# Side-chain changes in a minibinder against a putative transcriptional regulator

The target was a putative transcriptional regulator from *Mycolicibacterium brisbanense*.

Target sequence: MSAYPGIVRAPIPDAGATLAAAMLPRVDELAQVLVDRIRDNIEVYRSDDVVPPDDLYTSCRTNLEFMIRHVAHEPWLDLDAPRQTGRRRAEQGVPLAMVQTAFRHSFACMWEMIVTEAARTDTGHRR

Starting binder sequence: MTLEEFLKEIEKDPDKVDLFDEYFDKKMEEFDKSEKLDDRSKLIKEIMLLEAVAGVAEYAKEKKK

Here is the predicted structure of the unmutated complex.
């Protein structure tokens, strides 16, 4: 396959795969950054009685890994992760608008991480 | 149907979460075709938000019984 038309797939590294290789080893650290960002920006998430800290961390880690692996085309079978998170927040009494806001803050934070990693890998070689 | 239109329909009537599968399949098809990191990142974020909202809506349906 790669010796025929498939060679097109080899000459240009997949940017998603490159990103995943940089981020997955740090996923535990990055998940904590997401937790902090969500709690800093959304009052209902600062109440440990509504969303326990371990609960929030687990959701952040699982959803971060879900995103990274799917962007990288890696086989990841936990297709329910964001849905399970949404259901759980509703059970805990978090309003729908705040669930959406938390995910959007997470996405913004992940974008900052992506930009930072891209800048590091382009230093000294390609801009 | 856009993501915003779908979300508004779910807000009006949580029982319409049944439309989720068709909308999700369309978004996954777009994602599978996308090659650029920017495009993939945008689509996966929409897919994740859609899934989370579906989870909220499913719980709301169970509470209404």

All structures and binding outcomes described here were predicted by computation rather than measured.

## 1. K45N, Y59R and E62D

Changing the starting binder by K45N, Y59R and E62D gave a predicted loss, so it remained the parent sequence, the best design so far. Binder Y59 had rested against target R87, A90 and E91, whereas arginine lost the contact with R87, perhaps through charge repulsion. The binder's N45 still met target F107, and its D62 kept the salt bridge to target R87.

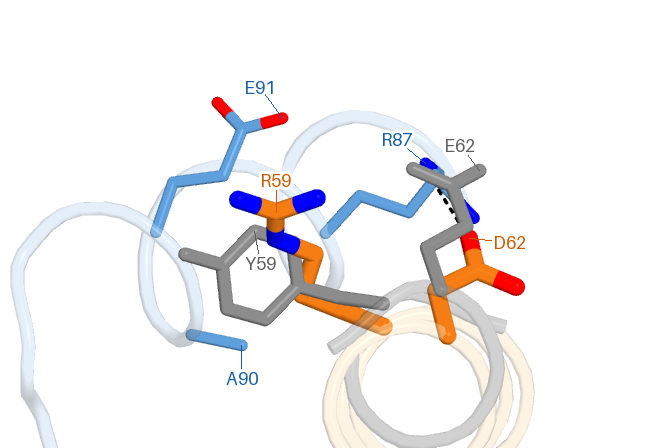
Y59R and E62D with target R87, A90 and E91; old side chains are gray, new ones orange and target residues blue. These views use one predicted model apiece and draw its polar contacts as dashes; some don't hold up in repeat predictions, and the text doesn't count them.

## 2. S41A, L49K and G55M

The variant carrying S41A, L49K and G55M was expected to be a weaker binder. Methionine, replacing a glycine, reached target P82, T85, V99 and F103, and binder A41 met target W111. However, the binder shifted, its R40 lost a hydrogen bond to the backbone of target H70, and position 49 left target Q100. The added bulk may have displaced the binder's third helix, which carried most of the interface.

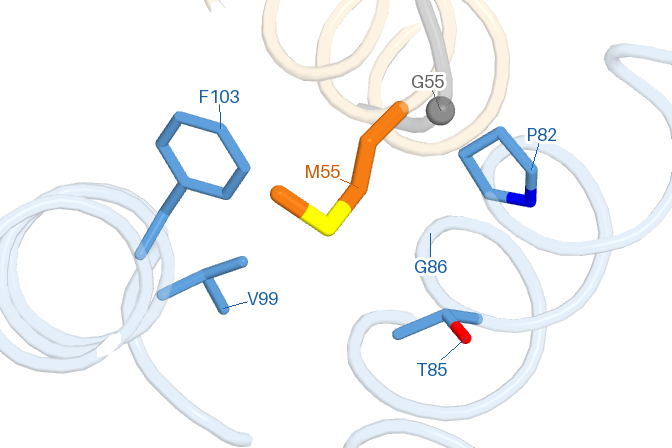
G55M with target P82, T85, V99 and F103, the old binder laid onto the new pose.

## 3. E11R, D38E and L49N

The predicted effect of E11R, D38E and L49N was negative. Binder E11 had lain against target L96 and binder L49 against target Q100, but none of the new side chains engaged the target consistently. Binder V53 also parted from target L96. A short, polar asparagine was plausibly a poor substitute for leucine's nonpolar surface.

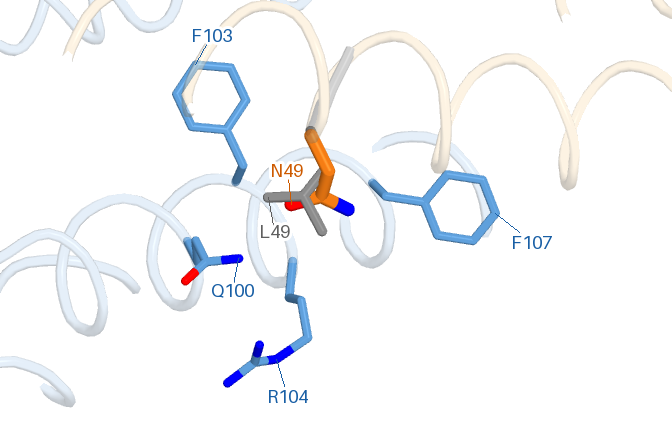
L49N with target Q100, F103, R104 and F107.

## 4. L37F, E51L and E58D

With L37F, E51L and E58D the modelled interface improved, and this variant became the parent sequence. Binder L37 had touched only target A15, while phenylalanine reached a hydrophobic patch of target L19, V71, W111 and I114. Binder L51 gave up glutamate's salt bridge to target R83 but stayed against that residue and P82, and binder D58 preserved its own bridge to R83. Better nonpolar burial probably outweighed the lost charge pair, although no change was tested alone.

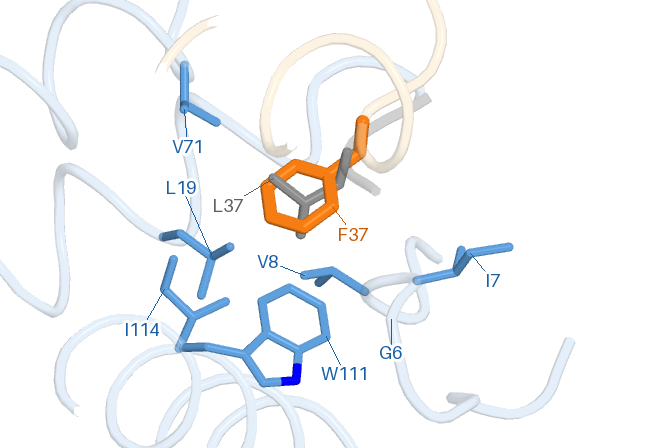
L37F with target L19, V71, W111 and I114.

## 5. F37Y, K45E and Y59S

F37Y, K45E and Y59S together brought a predicted loss. Binder Y37 made a backbone hydrogen bond with target D14 but left target L19 and I114, suggesting that a hydroxyl suited the hydrophobic patch poorly. The small serine at 59 only grazed target A90 and E91, where tyrosine had rested. Binder E45 remained against target F107 despite the reversed charge.

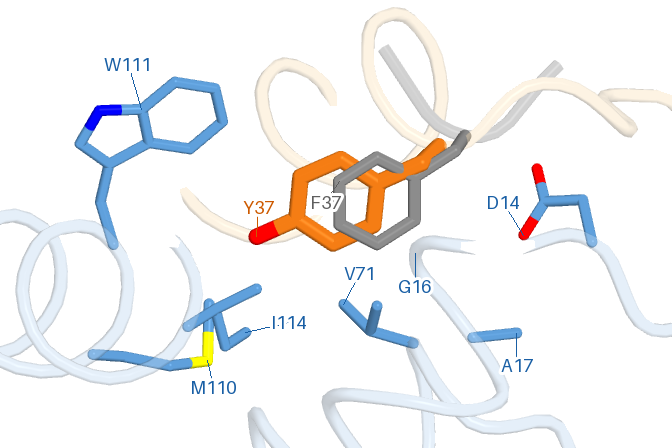
F37Y with target D14, G16, V71, W111 and I114.

## 6. L7I, L43A, I44V and A60Y

Combining L7I, L43A, I44V and A60Y had a positive predicted effect, and all were carried forward. Binder V44 exchanged isoleucine's contact with target F66 for one with V71, and binder I7 settled against target Q100. Position 43 stayed off the target, and position 60 merely brushed it. The binder shifted, its R40 gaining a salt bridge to target D14 and a hydrogen bond to the backbone of target V71 while losing one to H73. This reseating may have mattered more than any single side chain.

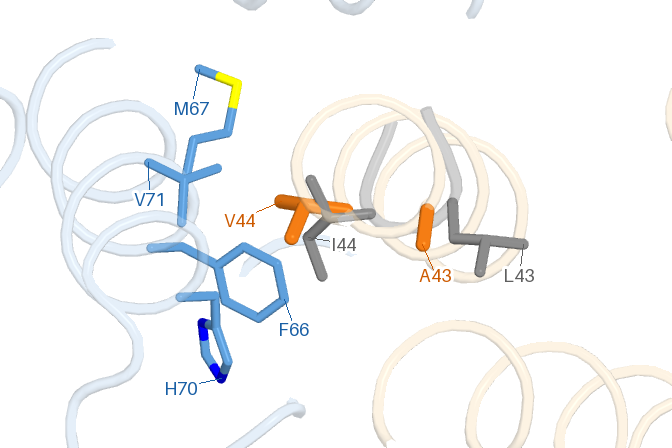
I44V and L43A with target F66, M67, H70 and V71.

## 7. F37H and L51I

After F37H and L51I, the modelled interface deteriorated sharply. The more polar histidine retained none of phenylalanine's contacts with target G16, V71, W111 and I114. Isoleucine, which branches closer to the backbone than leucine, kept target P82 and R83 but missed F66. Binder R40 also lost its bonds to target D14 and V71, so poorer hydrophobic packing may have unsettled neighboring polar contacts.

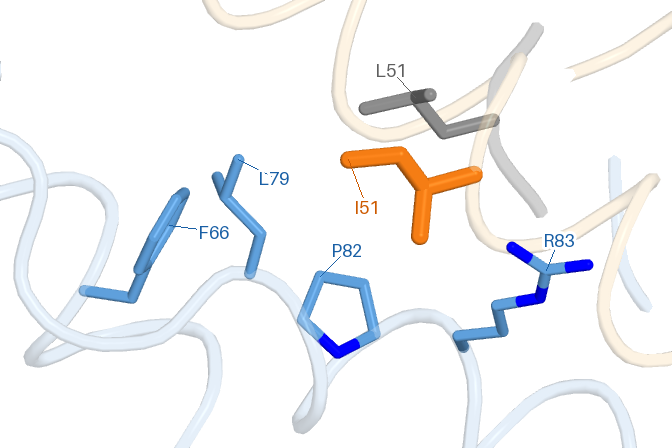
L51I with target F66, L79, P82 and R83.

## 8. R40F and L51N

The R40F and L51N variant was expected to be a much weaker binder. Phenylalanine lay against target H70 but could reproduce neither arginine's salt bridge to target D14 nor its hydrogen bond to the V71 backbone. Binder N51 traded target F66 for L79, putting an amide in largely nonpolar surroundings. Either change could have accounted for much of the loss.

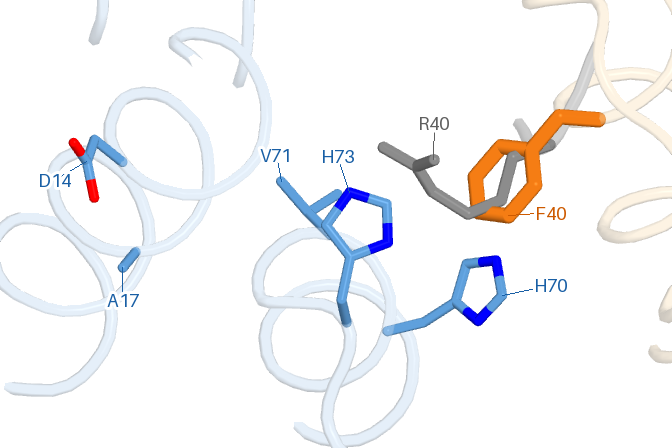
R40F with target D14, H70, V71 and H73.

## 9. D38K and L51A

A predicted loss followed D38K and L51A. Alanine still touched target P82 and R83 but fell short of F66, and binder L49 separated from target F103. Binder D38 had only skimmed target W111, and lysine found no lasting partner. The shortened side chain at 51 therefore seemed the likelier cause.

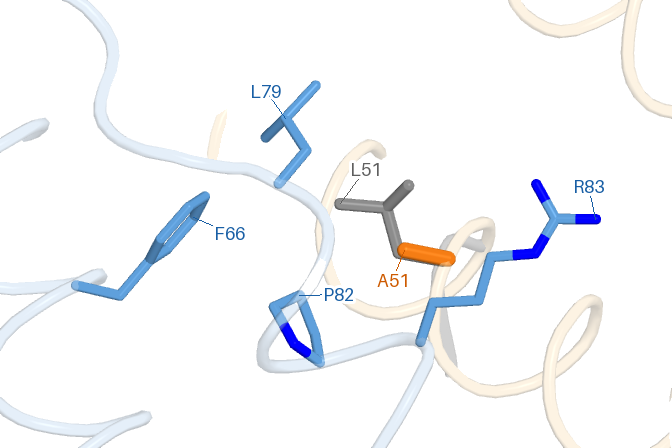
L51A with target F66, L79, P82 and R83.

## 10. I10Y and Y59H

For I10Y and Y59H, the predicted effect was negative. Binder Y10 lost isoleucine's marginal contact with target L96, while binder H59 kept target A90 and E91 and added R87. Elsewhere, binder L49 left target F103 and binder R40 gained a hydrogen bond to target H73. These mixed contacts did not clearly explain the result.

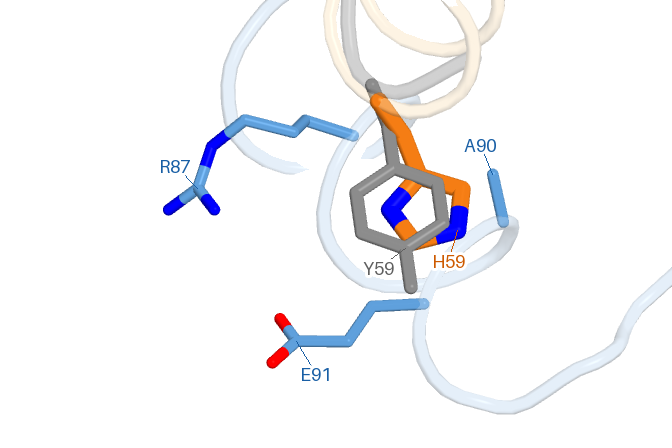
Y59H with target R87, A90 and E91.

## 11. Y23L, F31Y and M48F

Y23L, F31Y and M48F produced a predicted gain and entered the parent sequence. Binder F48 kept methionine's contacts with target F66, M67, P82 and F103 and added N63 and S106, so the rigid ring apparently filled this aromatic-lined pocket more completely. Binder Y31 formed a hydrogen bond to the backbone of target H70, while position 23 stayed outside the interface. The individual contributions could not be separated.

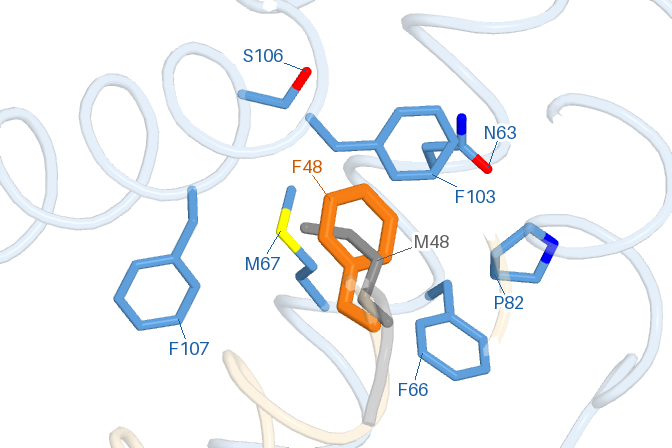
M48F with target N63, F66, M67, P82, F103 and S106.

## 12. D58F, Y59S and E62A

The changes D58F, Y59S and E62A led to a large predicted loss. The salt bridges from binder D58 to target R83 and from binder E62 to target R87 disappeared. The binder adopted a different pose, with its F58 against target L79 and its S59 hydrogen-bonded to the backbone of target R83. The acidic side chains had probably helped to hold the helix in register.

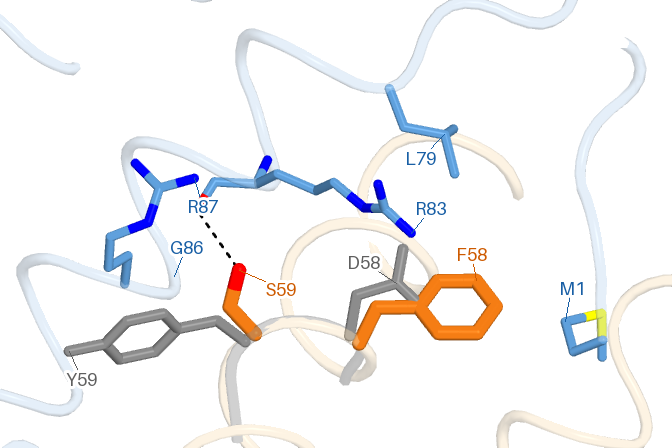
Y59S and D58F with target L79, R83, G86 and R87, the old binder laid onto the new pose.

## 13. Y31E, A54I and D58S

With Y31E, A54I and D58S, a far weaker binder was expected. It could not be placed reliably on the target, so its new contacts were unknown. In the parent sequence, binder Y31 had hydrogen-bonded to target H70, while binder A54 and D58 had engaged target R83 by packing and charge pairing. Disturbing both regions at once may have left too little to orient the binder.

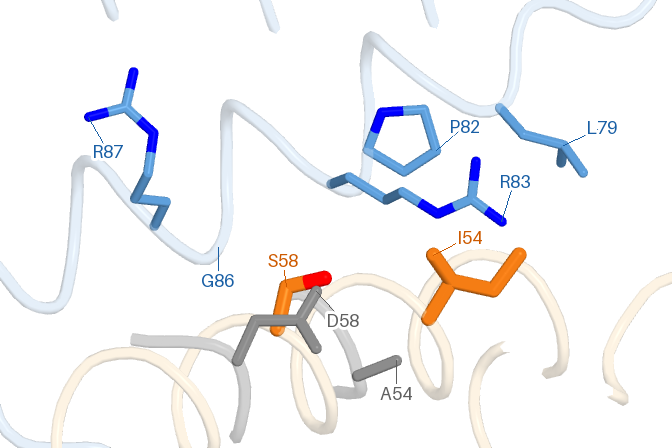
A54I and D58S with target L79, P82, R83 and R87.

## 14. D18Y and K65Q

The predicted effect of D18Y and K65Q was positive, and both joined the parent sequence. Neither position 18, in the binder's second helix, nor position 65, at its C terminus, made a lasting target contact before or after. Binder V44 lost its contact with target M67, and nothing at the interface explained the gain.

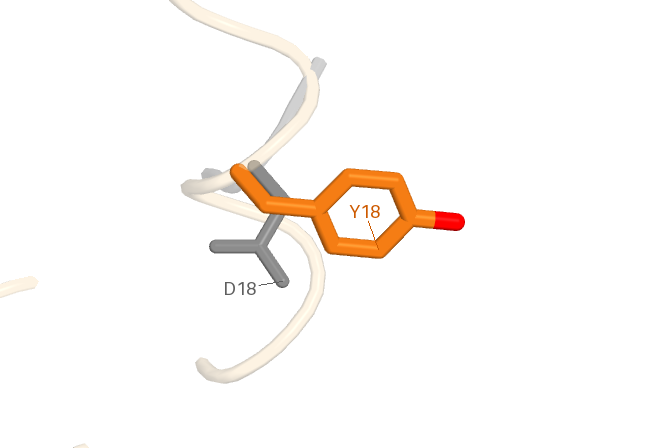
D18Y, with no target residue close enough to be drawn.

## 15. R40Q, A54I and Y60R

R40Q, A54I and Y60R made the modelled interface deteriorate severely. The shorter, neutral glutamine lost arginine's bonds to target D14 and V71, and binder Y31 lost its hydrogen bond to target H70. Binder I54 still met target R83, and position 60 remained peripheral. As with R40F, the result pointed to a need for arginine's charge and reach, without isolating it.

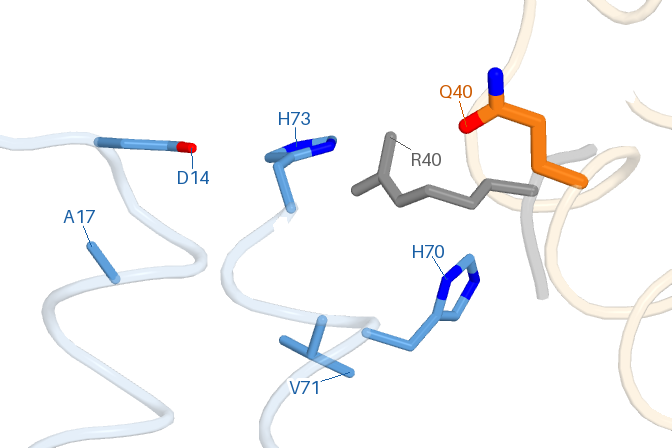
R40Q with target D14, H70, V71 and H73.

## 16. A52K and G55E

Introducing A52K and G55E had a strongly negative predicted effect. Binder K52 gained a hydrogen bond to target N63, and binder E55 formed salt bridges with target R83 and R87. However, binder F48 lost target N63 and S106, and binder F20 left target R83. Crowding and the cost of partly burying charges probably outweighed the new polar bonds.

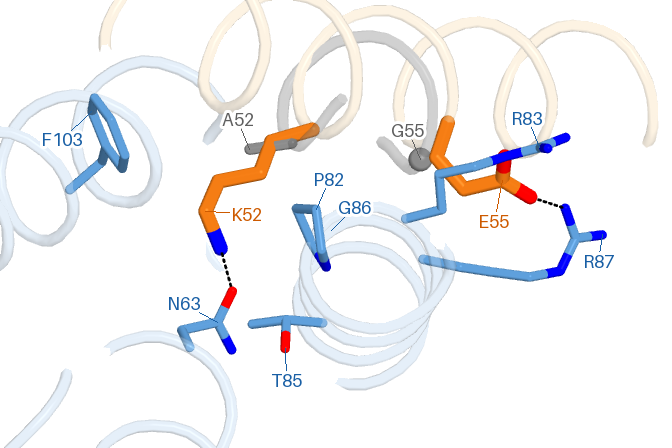
A52K and G55E with target N63, P82, R83, R87 and F103.

## 17. S41P and L49Q

S41P and L49Q resulted in a predicted loss. Proline kept serine's contact with target W111, though it may have strained the helix. Glutamine made only glancing contact with target F103 and R104, against which leucine had packed, and binder E4 lost its salt bridge to target R104. The pattern resembled that of the earlier polar replacements at 49.

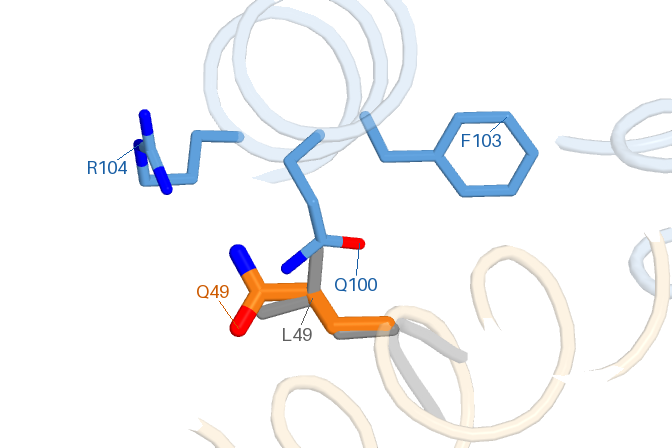
L49Q with target Q100, F103 and R104.

## What the target wants from a binder

The best design was variant 14, which accumulated the changes of variants 4, 6, 11 and 14. It had a confidently predicted interface and was expected to be a far stronger binder than the starting design.

Final binder sequence: MTLEEFIKEIEKDPDKVYLFDELFDKKMEEYDKSEKFDDRSKAVKEIFLLLAVAGVADYYKEKKQ

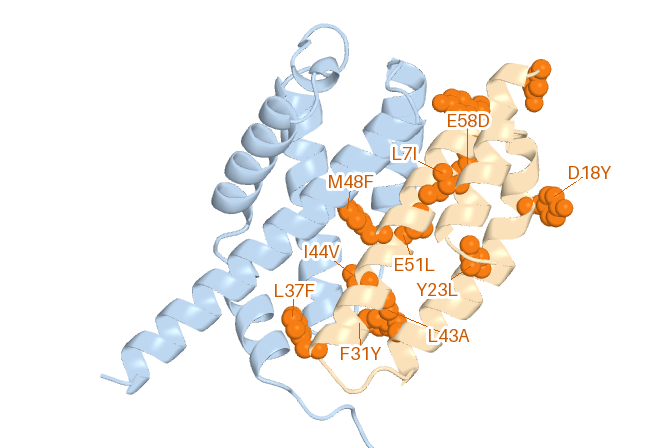
The final complex, with the target pale blue, the binder pale orange and side chains that differ from the start as orange spheres.

Because changes always came in groups, the preferences at single positions remained inferences. The predictions favored a hydrophobic face on the binder's third helix: phenylalanine at 37 against target V71 and W111, phenylalanine at 48 among target F66, M67 and F103, leucine at 49 against target F103 and R104, and leucine at 51 reaching target F66. They also favored small residues at binder positions 52 and 55, and tyrosine at 59 over target A90 and E91.

Around this core, the predictions favored polar anchors: arginine at 40 for target D14 and the V71 backbone, tyrosine at 31 for the backbone of target H70, and acidic residues at 58 and 62 for target R83 and R87. They argued against removing these anchors, placing more polar side chains at 37 or 49, replacing leucine at 51 or tyrosine at 59, and adding bulk or charge at 52 and 55, even where new contacts formed.